Swapping side chains in a nanobody against a Claviceps protein

The target was a DUF7770 domain-containing protein from Claviceps.

Target sequence: MSILVHTIEALSVARSEVMDSNWRPIGFNKEDLKETVTDIHVCAYKSVCNADIGDEQRPAVNHWILFLELASHRSVRVDMSPIGFGDKYMQGQILVSSKENALTNNAIHRLSFPTRGNPEVKDIVGLINNKGLQEYTFTPEMIGCRYWVYKVVLHLEGEGLLGSGSADQTWRAIPYYYMDPSGRVELEVEKGTFGLLYESV

Starting nanobody, numbered sequentially along the chain: QVQLQESGGGLVQSGGSLRLSCAASRNIIADFIMGWYRQAPGNQRELVASINWDDSTNYVDSVKGRFTISRDIAENTVYLQMNSLNPEDTAVYYCKGFSTGDDGQALYWGKGTQVTVSS

Folding the sequences together gives this model.
């Protein structure tokens, strides 16, 4: 009785607008939680790696990041990265940061979606938590960020916070490795794994 | 480009100790998540220990209390102190550096060093 009841109660409480241990603030201004998000940018960064470790080379993959552009012309950077620890050593964490610029200048590829309904940063955090998107395990090769950003866009679209077609545009963009200074090659989307609280669409 | 070079591997008797070193060719140790991984023949490469830029550490259960990861920023080196070794610790040990930031992601692997624990 008590174990089952405790488990059910824990699951019902886990869906909140509060950043739990799956989130890692890095220079995050808590007042930004109340800021209106005008656009969501899905950004690919160039990747740097040495690929000379025998035959077990990690494939080149851009790291994909979300930027929540604020009405104040600043942004909140939302970066699901494979920096988790413990018994789930490929567990991701969402690195969240307040930025003084509306956009990054460091993206090699970018998609931009205007929001609908004047969501605040806390509404985006709440959606991520309510859908269980914050619990995410990367592959052993520490790959999976492309699938994660796609799923966030998919759920935002499904809740009416992004326009129709936003997730499709994202899905069509992520199966590539974008090369510096130009060009791209196809790269199958490797998927991480969501945890117990995940709600599929 | 960053090079990571492991050293300190070798043959050791069960119950013994070894200290692995991972030297970086540039000073990245302060800003990267550094980790040690190992791979035994026929197995997948697995995380052994990691150290974050804020000095928080993590260990797989099979090495907790026996292994200690540390870093020396001035020497650009990460260490793995391995105590109470047993034959199941036999593997090639790899150093890894990882960062993600405003300038993008960086991921570097070392070439590995063999650790063999005899019974």
């Amino acid at each position: 009785m008590s174990i089952l009841v405790h488990t059910i109660e824990a699951l019902s409480v886990a869906r909140s607008e509060v950043m739990d241990s799956n989130w890692r603030p890095i220079g995050f201004n808590k007042e930004d939680l109340k800021e209106t998000v005008t656009d969501i940018h899905v950004c690919a960064y160039k990747s740097v790696c040495n690929a000379d470790i025998g035959d077990e080379q990690r494939p080149a993959v851009n790291h994909w990041i979300l930027f929540l552009e604020l009405a104040s012309h600043r942004s909140v950077r939302v970066d699901m990265s494979p920096i988790g620890f413990g018994d789930k050593y490929m567990q991701g964490q969402i690195l969240v940061s307040s930025k003084e610029n509306a956009l990054t200048n460091n993206a090699i590829h970018r998609l931009s979606f205007p929001t609908r309904g004047n969501p605040e940063v806390k509404d985006i955090v709440g959606l991520i938590n309510n859908k269980g998107l914050q619990e995410y395990t990367f592959t052993p090769e520490m790959i999976g960020c492309r699938y994660w950003v796609y799923k966030v866009v998919l759920h935002l679209e499904g809740e009416g916070l992004l326009g129709s077609g936003s997730a499709d545009q994202t899905w069509r963009a992520i199966p590539y490795y974008y090369m510096d200074p130009s060009g791209r090659v196809e790269l199958e989307v490797e998927k991480g794994t969501f945890g117990l609280l995940y709600e599929s669409v | 480009q960053v090079q990571l070079q492991e050293s300190g591997g070798g043959l050791v008797q069960s119950g013994g100790s070894l200290r692995l070193s991972c030297a970086a060719s540039r000073n990245i140790i302060a800003d990267f998540i550094m980790g040690w991984y190992r791979q035994a023949p026929g197995n997948q490469r697995e995380l052994v220990a990691s150290i974050n830029w804020d000095d928080s550490t993590n260990y797989v259960d099979s090495v907790k209390g026996r292994f200690t990861i540390s870093r020396d920023i001035a020497e650009n080196t990460v260490y793995l102190q391995m105590n109470s070794l047993n034959p199941e610790d036999t593997a090639v040990y790899y150093c890894k550096g990882f960062s993600t930031g405003d300038d993008g992601q960086a991921l570097y692997w070392g070439k590995g060093t063999q650790v063999t624990v005899s019974s």

All structures here, and all gains, losses and ties in binding, were computed rather than measured.

The first trial, Y108F in the binder's CDR3 loop, was predicted to match the starting design, which stayed the running best. Phenylalanine lay against the target's V48 and N50 just as tyrosine had, suggesting that the hydroxyl contributed little.

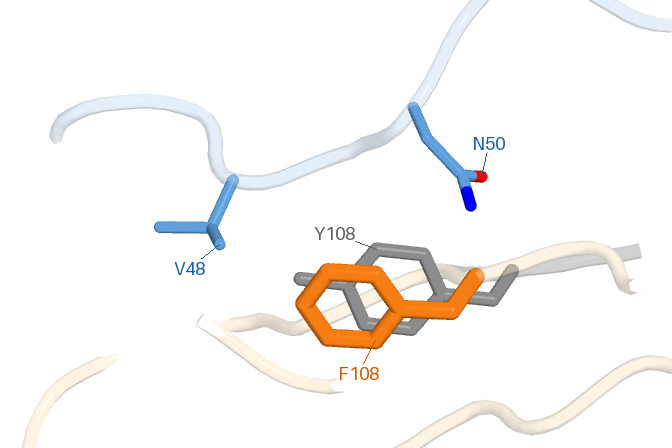
Y108F beside target V48 and N50, with the old side chain gray, the new one orange and the target's residues blue. Only one of the repeated predictions is pictured each time, with dashes for its possible hydrogen bonds; the text goes by what most predictions agree on, which may be fewer bonds.

The S50N swap in CDR2 was neutral for predicted binding. Serine had rested against the target's F85, whereas asparagine only grazed target I83, G84 and M90. Another small polar residue seemed tolerable, but it was not kept.

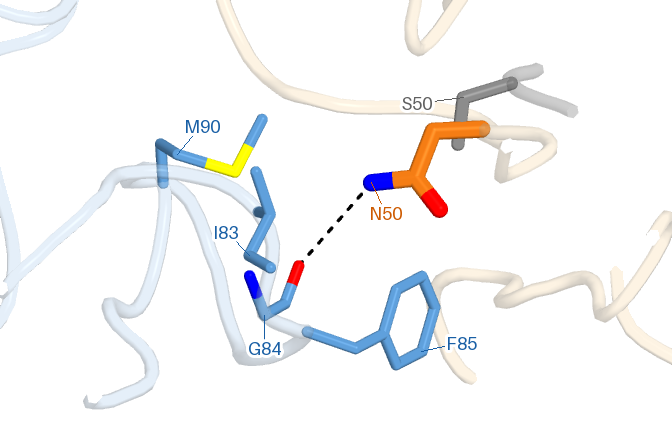
S50N with target I83, G84, F85 and M90.

The effect of Y108E on computed binding was negative. The ring that had covered target V48 and N50 was gone, and the variant could not be placed reliably. A negative charge may have been unwelcome near the target's D52, although the uncertain structure left that a guess.

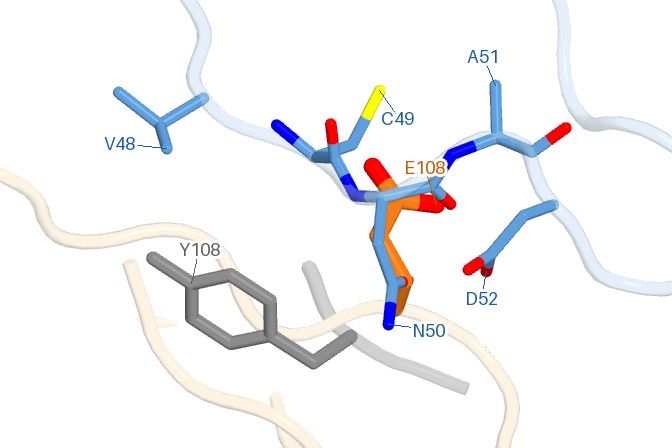
Y108E laid onto the earlier design's pose, with target V48, N50 and D52.

The D103N variant, in CDR3, was expected to bind about as tightly as the running best. The binder shifted, but asparagine preserved aspartate's hydrogen bond to target N106. At this stage the polar group apparently mattered more than its charge.

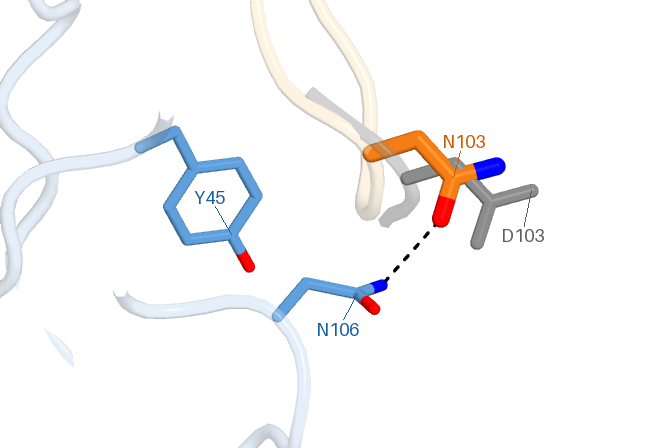
D103N with target Y45 and N106.

With T100S in CDR3, the binder was predicted to equal the running best. Threonine had hydrogen-bonded to target D79 and touched L95. Serine, a methyl group smaller, lost the L95 contact but bonded to target H63 and S81 as well as D79, perhaps an even trade.

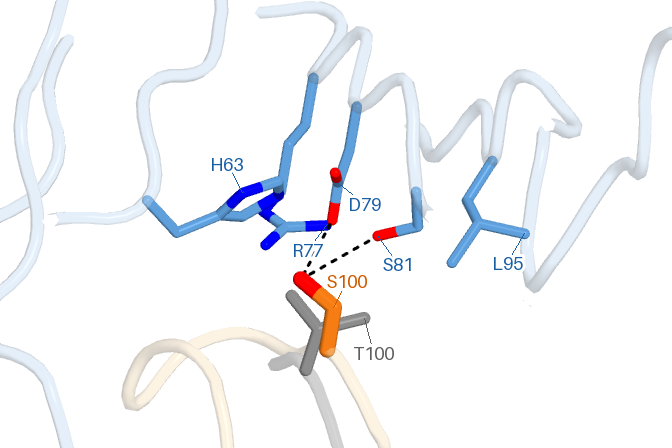
T100S among target H63, D79, S81 and L95.

The Y108Q swap made little difference to modelled binding. The binder moved, and glutamine settled against target C49 and I53 instead of V48 and N50. Since this neutral amide was tolerated, the similarly sized glutamate had probably suffered from its charge rather than from the missing ring.

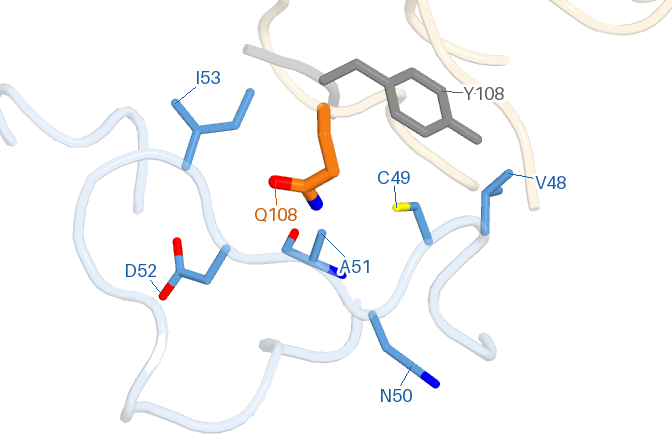
Y108Q with target V48, C49, N50 and I53.

The predicted effect of G104I, in CDR3, was neutral. Glycine had only skimmed target Y45 and K46, while isoleucine reached the hydrophobic V48. However, the binder shifted and gave up other contacts, including one from its W53 to target I26, which may have cancelled any gain.

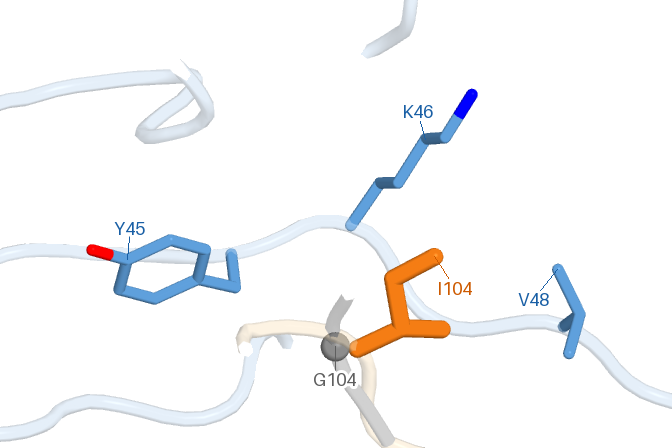
G104I near target Y45, K46 and V48.

The G101F variant, also in CDR3, was expected to bind far more tightly and became the running best. Glycine had offered just a backbone hydrogen bond to target R77, whereas phenylalanine laid a ring against target I26. Covering that hydrophobic side chain was a plausible source of the gain. The binder also repositioned, bringing its R45 against target Q57 and its S50 into a hydrogen bond with the backbone of target F85, while its D102 lost a salt bridge to target K99.

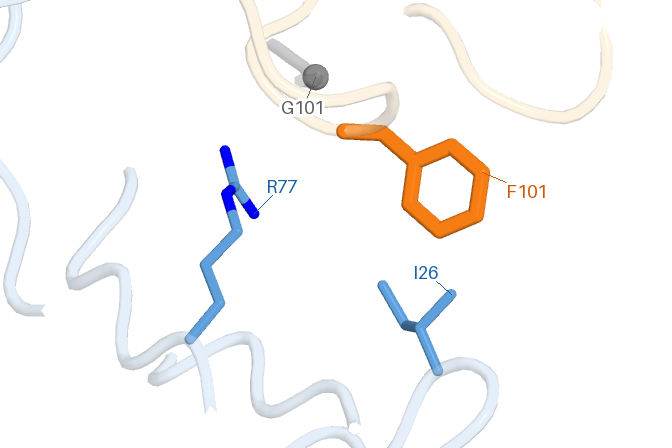
G101F with target I26 and R77.

Adding L107M in CDR3 left the running best as the stronger predicted binder. Both residues bonded backbone to backbone with target V48, but methionine lost leucine's contact with target P59. The binder also shifted, pulling its I33 away from target G84 and F85. Branched leucine may have fitted this surface better than the more flexible methionine.

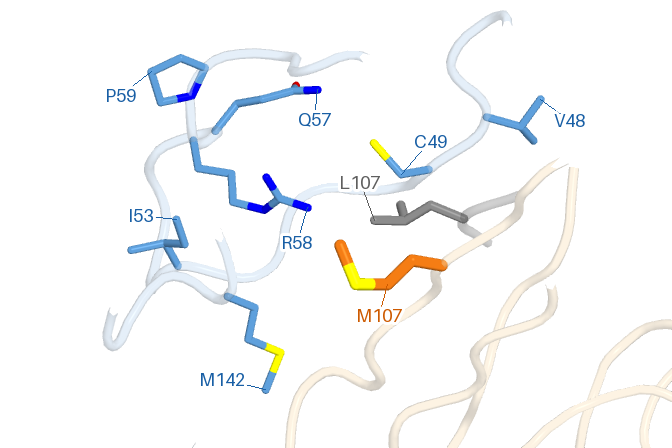
L107M with target V48 and P59.

The F98L swap in CDR3 badly hurt computed binding. Phenylalanine had sat against the target's F85, and with leucine no dependable arrangement of the complex emerged. The pairing of aromatic rings was probably an anchor that a smaller aliphatic side chain could not replace.

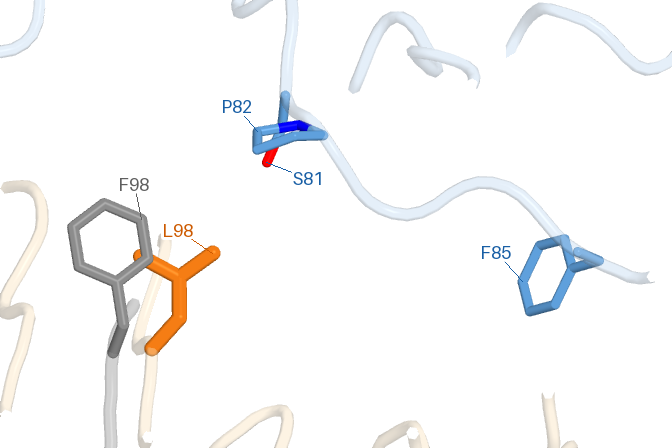
F98L near target S81, P82 and F85.

The effect of S56I, in CDR2, on predicted binding was strongly positive, and it joined G101F in the running best. Serine had made no lasting contact, but isoleucine reached target I83, likely shielding hydrophobic surface from water. Elsewhere, the binder's D54 regained a salt bridge with target R24, and its D103 came against target T104.

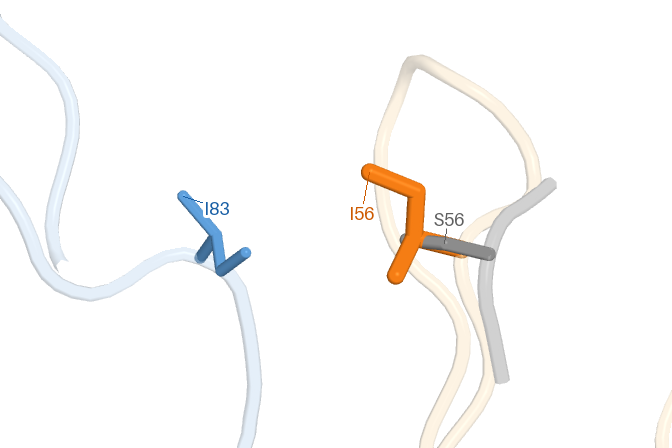
S56I beside target I83.

The D103K variant was expected to bind far less tightly than the running best. Aspartate had by then been hydrogen-bonding to target T104 and, through the backbone, to N106. Lysine only brushed N106, and the binder shifted, losing contacts from its I33 and Y37 to target F85. A long, positive side chain seemed poorly suited to this close polar fit.

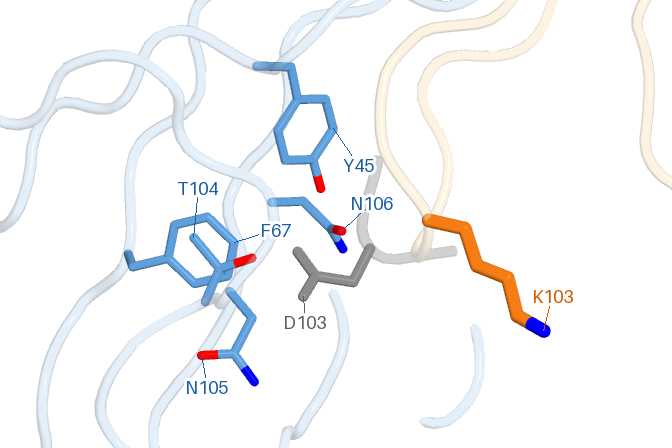
D103K with target T104 and N106.

With D103G, the running best again remained the better binder in the prediction, though the drop was smaller than with lysine. Glycine also lost the bonds to target T104 and N106, so lysine's length or charge was probably only part of its problem. Together with the earlier asparagine result, this pointed to a short side chain able to form hydrogen bonds.

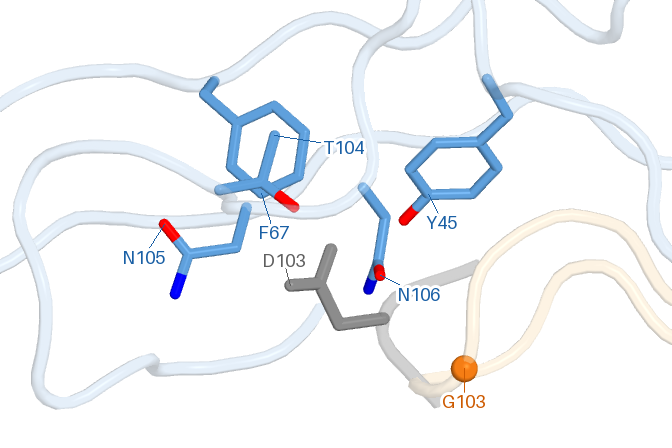
D103G with target T104 and N106.

The W53Y swap in CDR2 helped modelled binding and was carried into the running best. Tryptophan had touched target R24 and L95, while tyrosine kept only R24, and the binder's F98 gained contact with target M142. The smaller ring may have sat more comfortably against the arginine, but the contacts did not clearly explain the improvement.

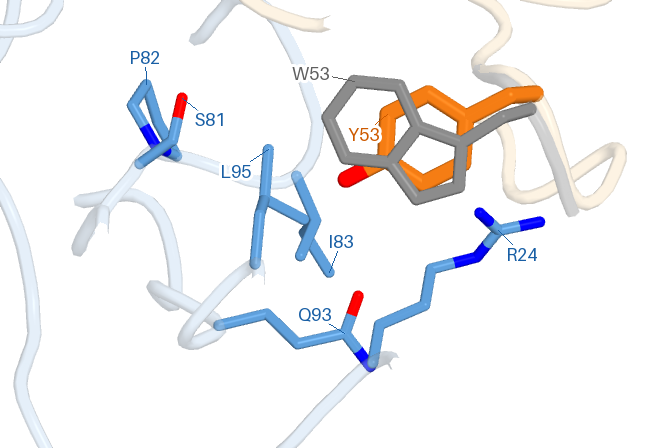
W53Y with target R24 and L95.

The computed effect of N52L, in CDR2, was strongly negative. Both side chains touched target I83, but leucine could not make asparagine's hydrogen bond to that residue's backbone. Binder Y37, L47 and S50 also lost contacts with target F85 and G86. The asparagine's bond probably held this target loop in register, something hydrophobic contact alone could not do.

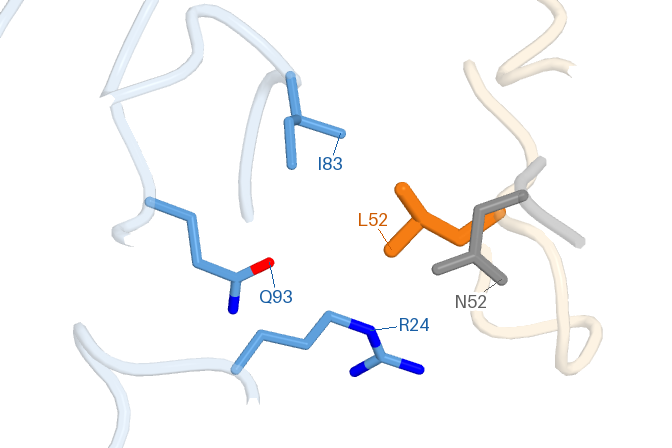
N52L with target R24, I83 and Q93, the old binder laid onto the new pose.

The F101L variant was expected to bind as well as the running best, which kept its phenylalanine. Leucine covered the same target residues, I26 and L95, although the backbone bond to target R77 disappeared. The earlier gain over glycine therefore seemed to reflect hydrophobic bulk more than aromaticity.

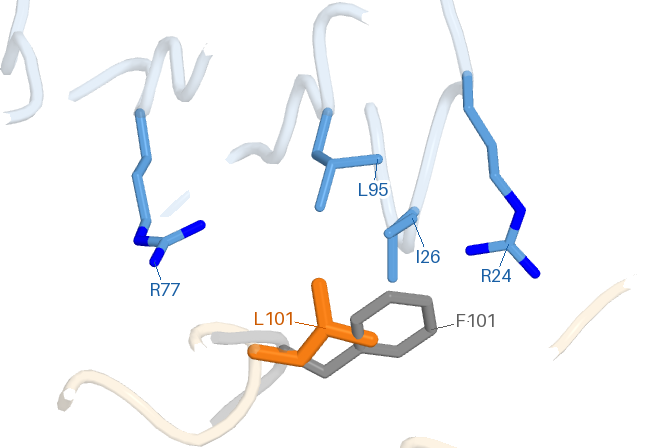
F101L with target I26, R77 and L95.

With S50R, the binder was predicted to fall far behind the running best. Arginine touched target F85 and M90 but lost serine's hydrogen bond to the F85 backbone, and binder Y37 and L47 parted from F85. As asparagine had been tolerated earlier, the likely trouble was a large, charged group crowding a mostly nonpolar spot.

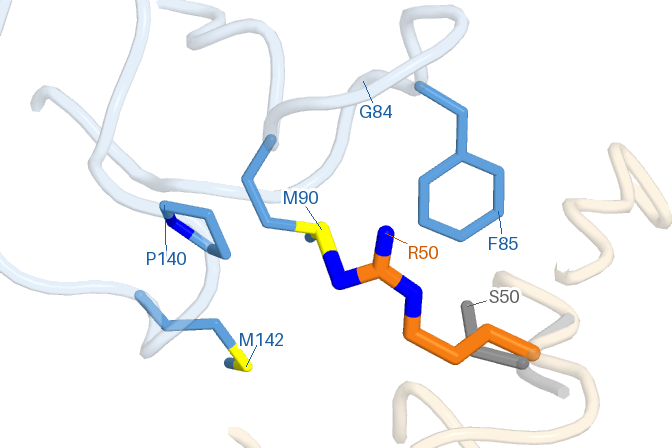
S50R with target G84, F85 and M90.

The M34V swap in CDR1 was neutral for predicted binding and was not kept. Methionine and valine alike made only glancing contact with target F85, so the position probably had little direct role at the interface.

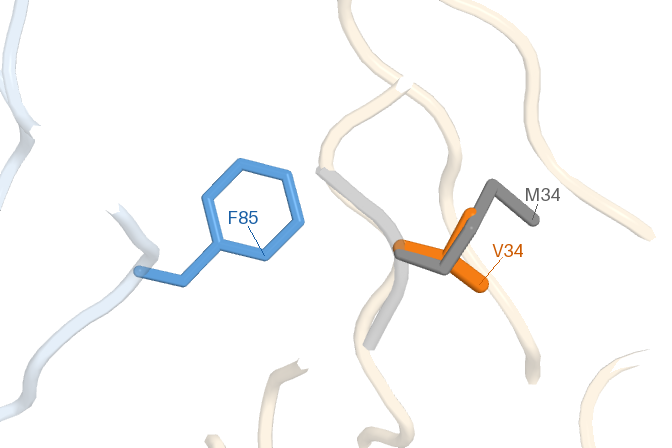
M34V near target F85.

The best design overall combined G101F, S56I and W53Y. It was predicted to bind far better than the start, with a confidently modelled interface.

Final sequence: QVQLQESGGGLVQSGGSLRLSCAASRNIIADFIMGWYRQAPGNQRELVASINYDDITNYVDSVKGRFTISRDIAENTVYLQMNSLNPEDTAVYYCKGFSTFDDGQALYWGKGTQVTVSS

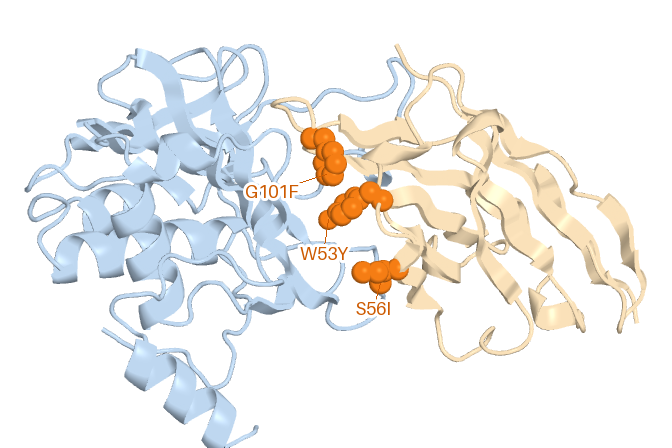
The final complex, target pale blue and binder pale orange, with the side chains that differ from the start as orange spheres.

Taken together, the predictions favored a close fit around the target loop from I83 to D87, especially F85. That meant an aromatic ring at binder position 98, asparagine at 52 to bond with the backbone, and a small polar residue at 50, with binder I33, Y37 and L47 alongside. Isoleucine was preferred to serine at 56, although its contact with target I83 was not evident in the final model. Nearby, they favored phenylalanine or leucine at binder 101 over target I26 and L95, and tyrosine at 53 against target R24.

Along the rest of CDR3, the predictions favored a short hydrogen-bonding side chain at 103 facing target T104 and N106, leucine at 107 against target P59, and an uncharged residue at 108 near target V48 to N50. The swaps to avoid were those that put a long positive side chain at 50 or 103, put a negative charge at 108, removed the hydrogen-bonding group at 52 or 103, replaced the ring at 98 with leucine, or placed methionine at 107.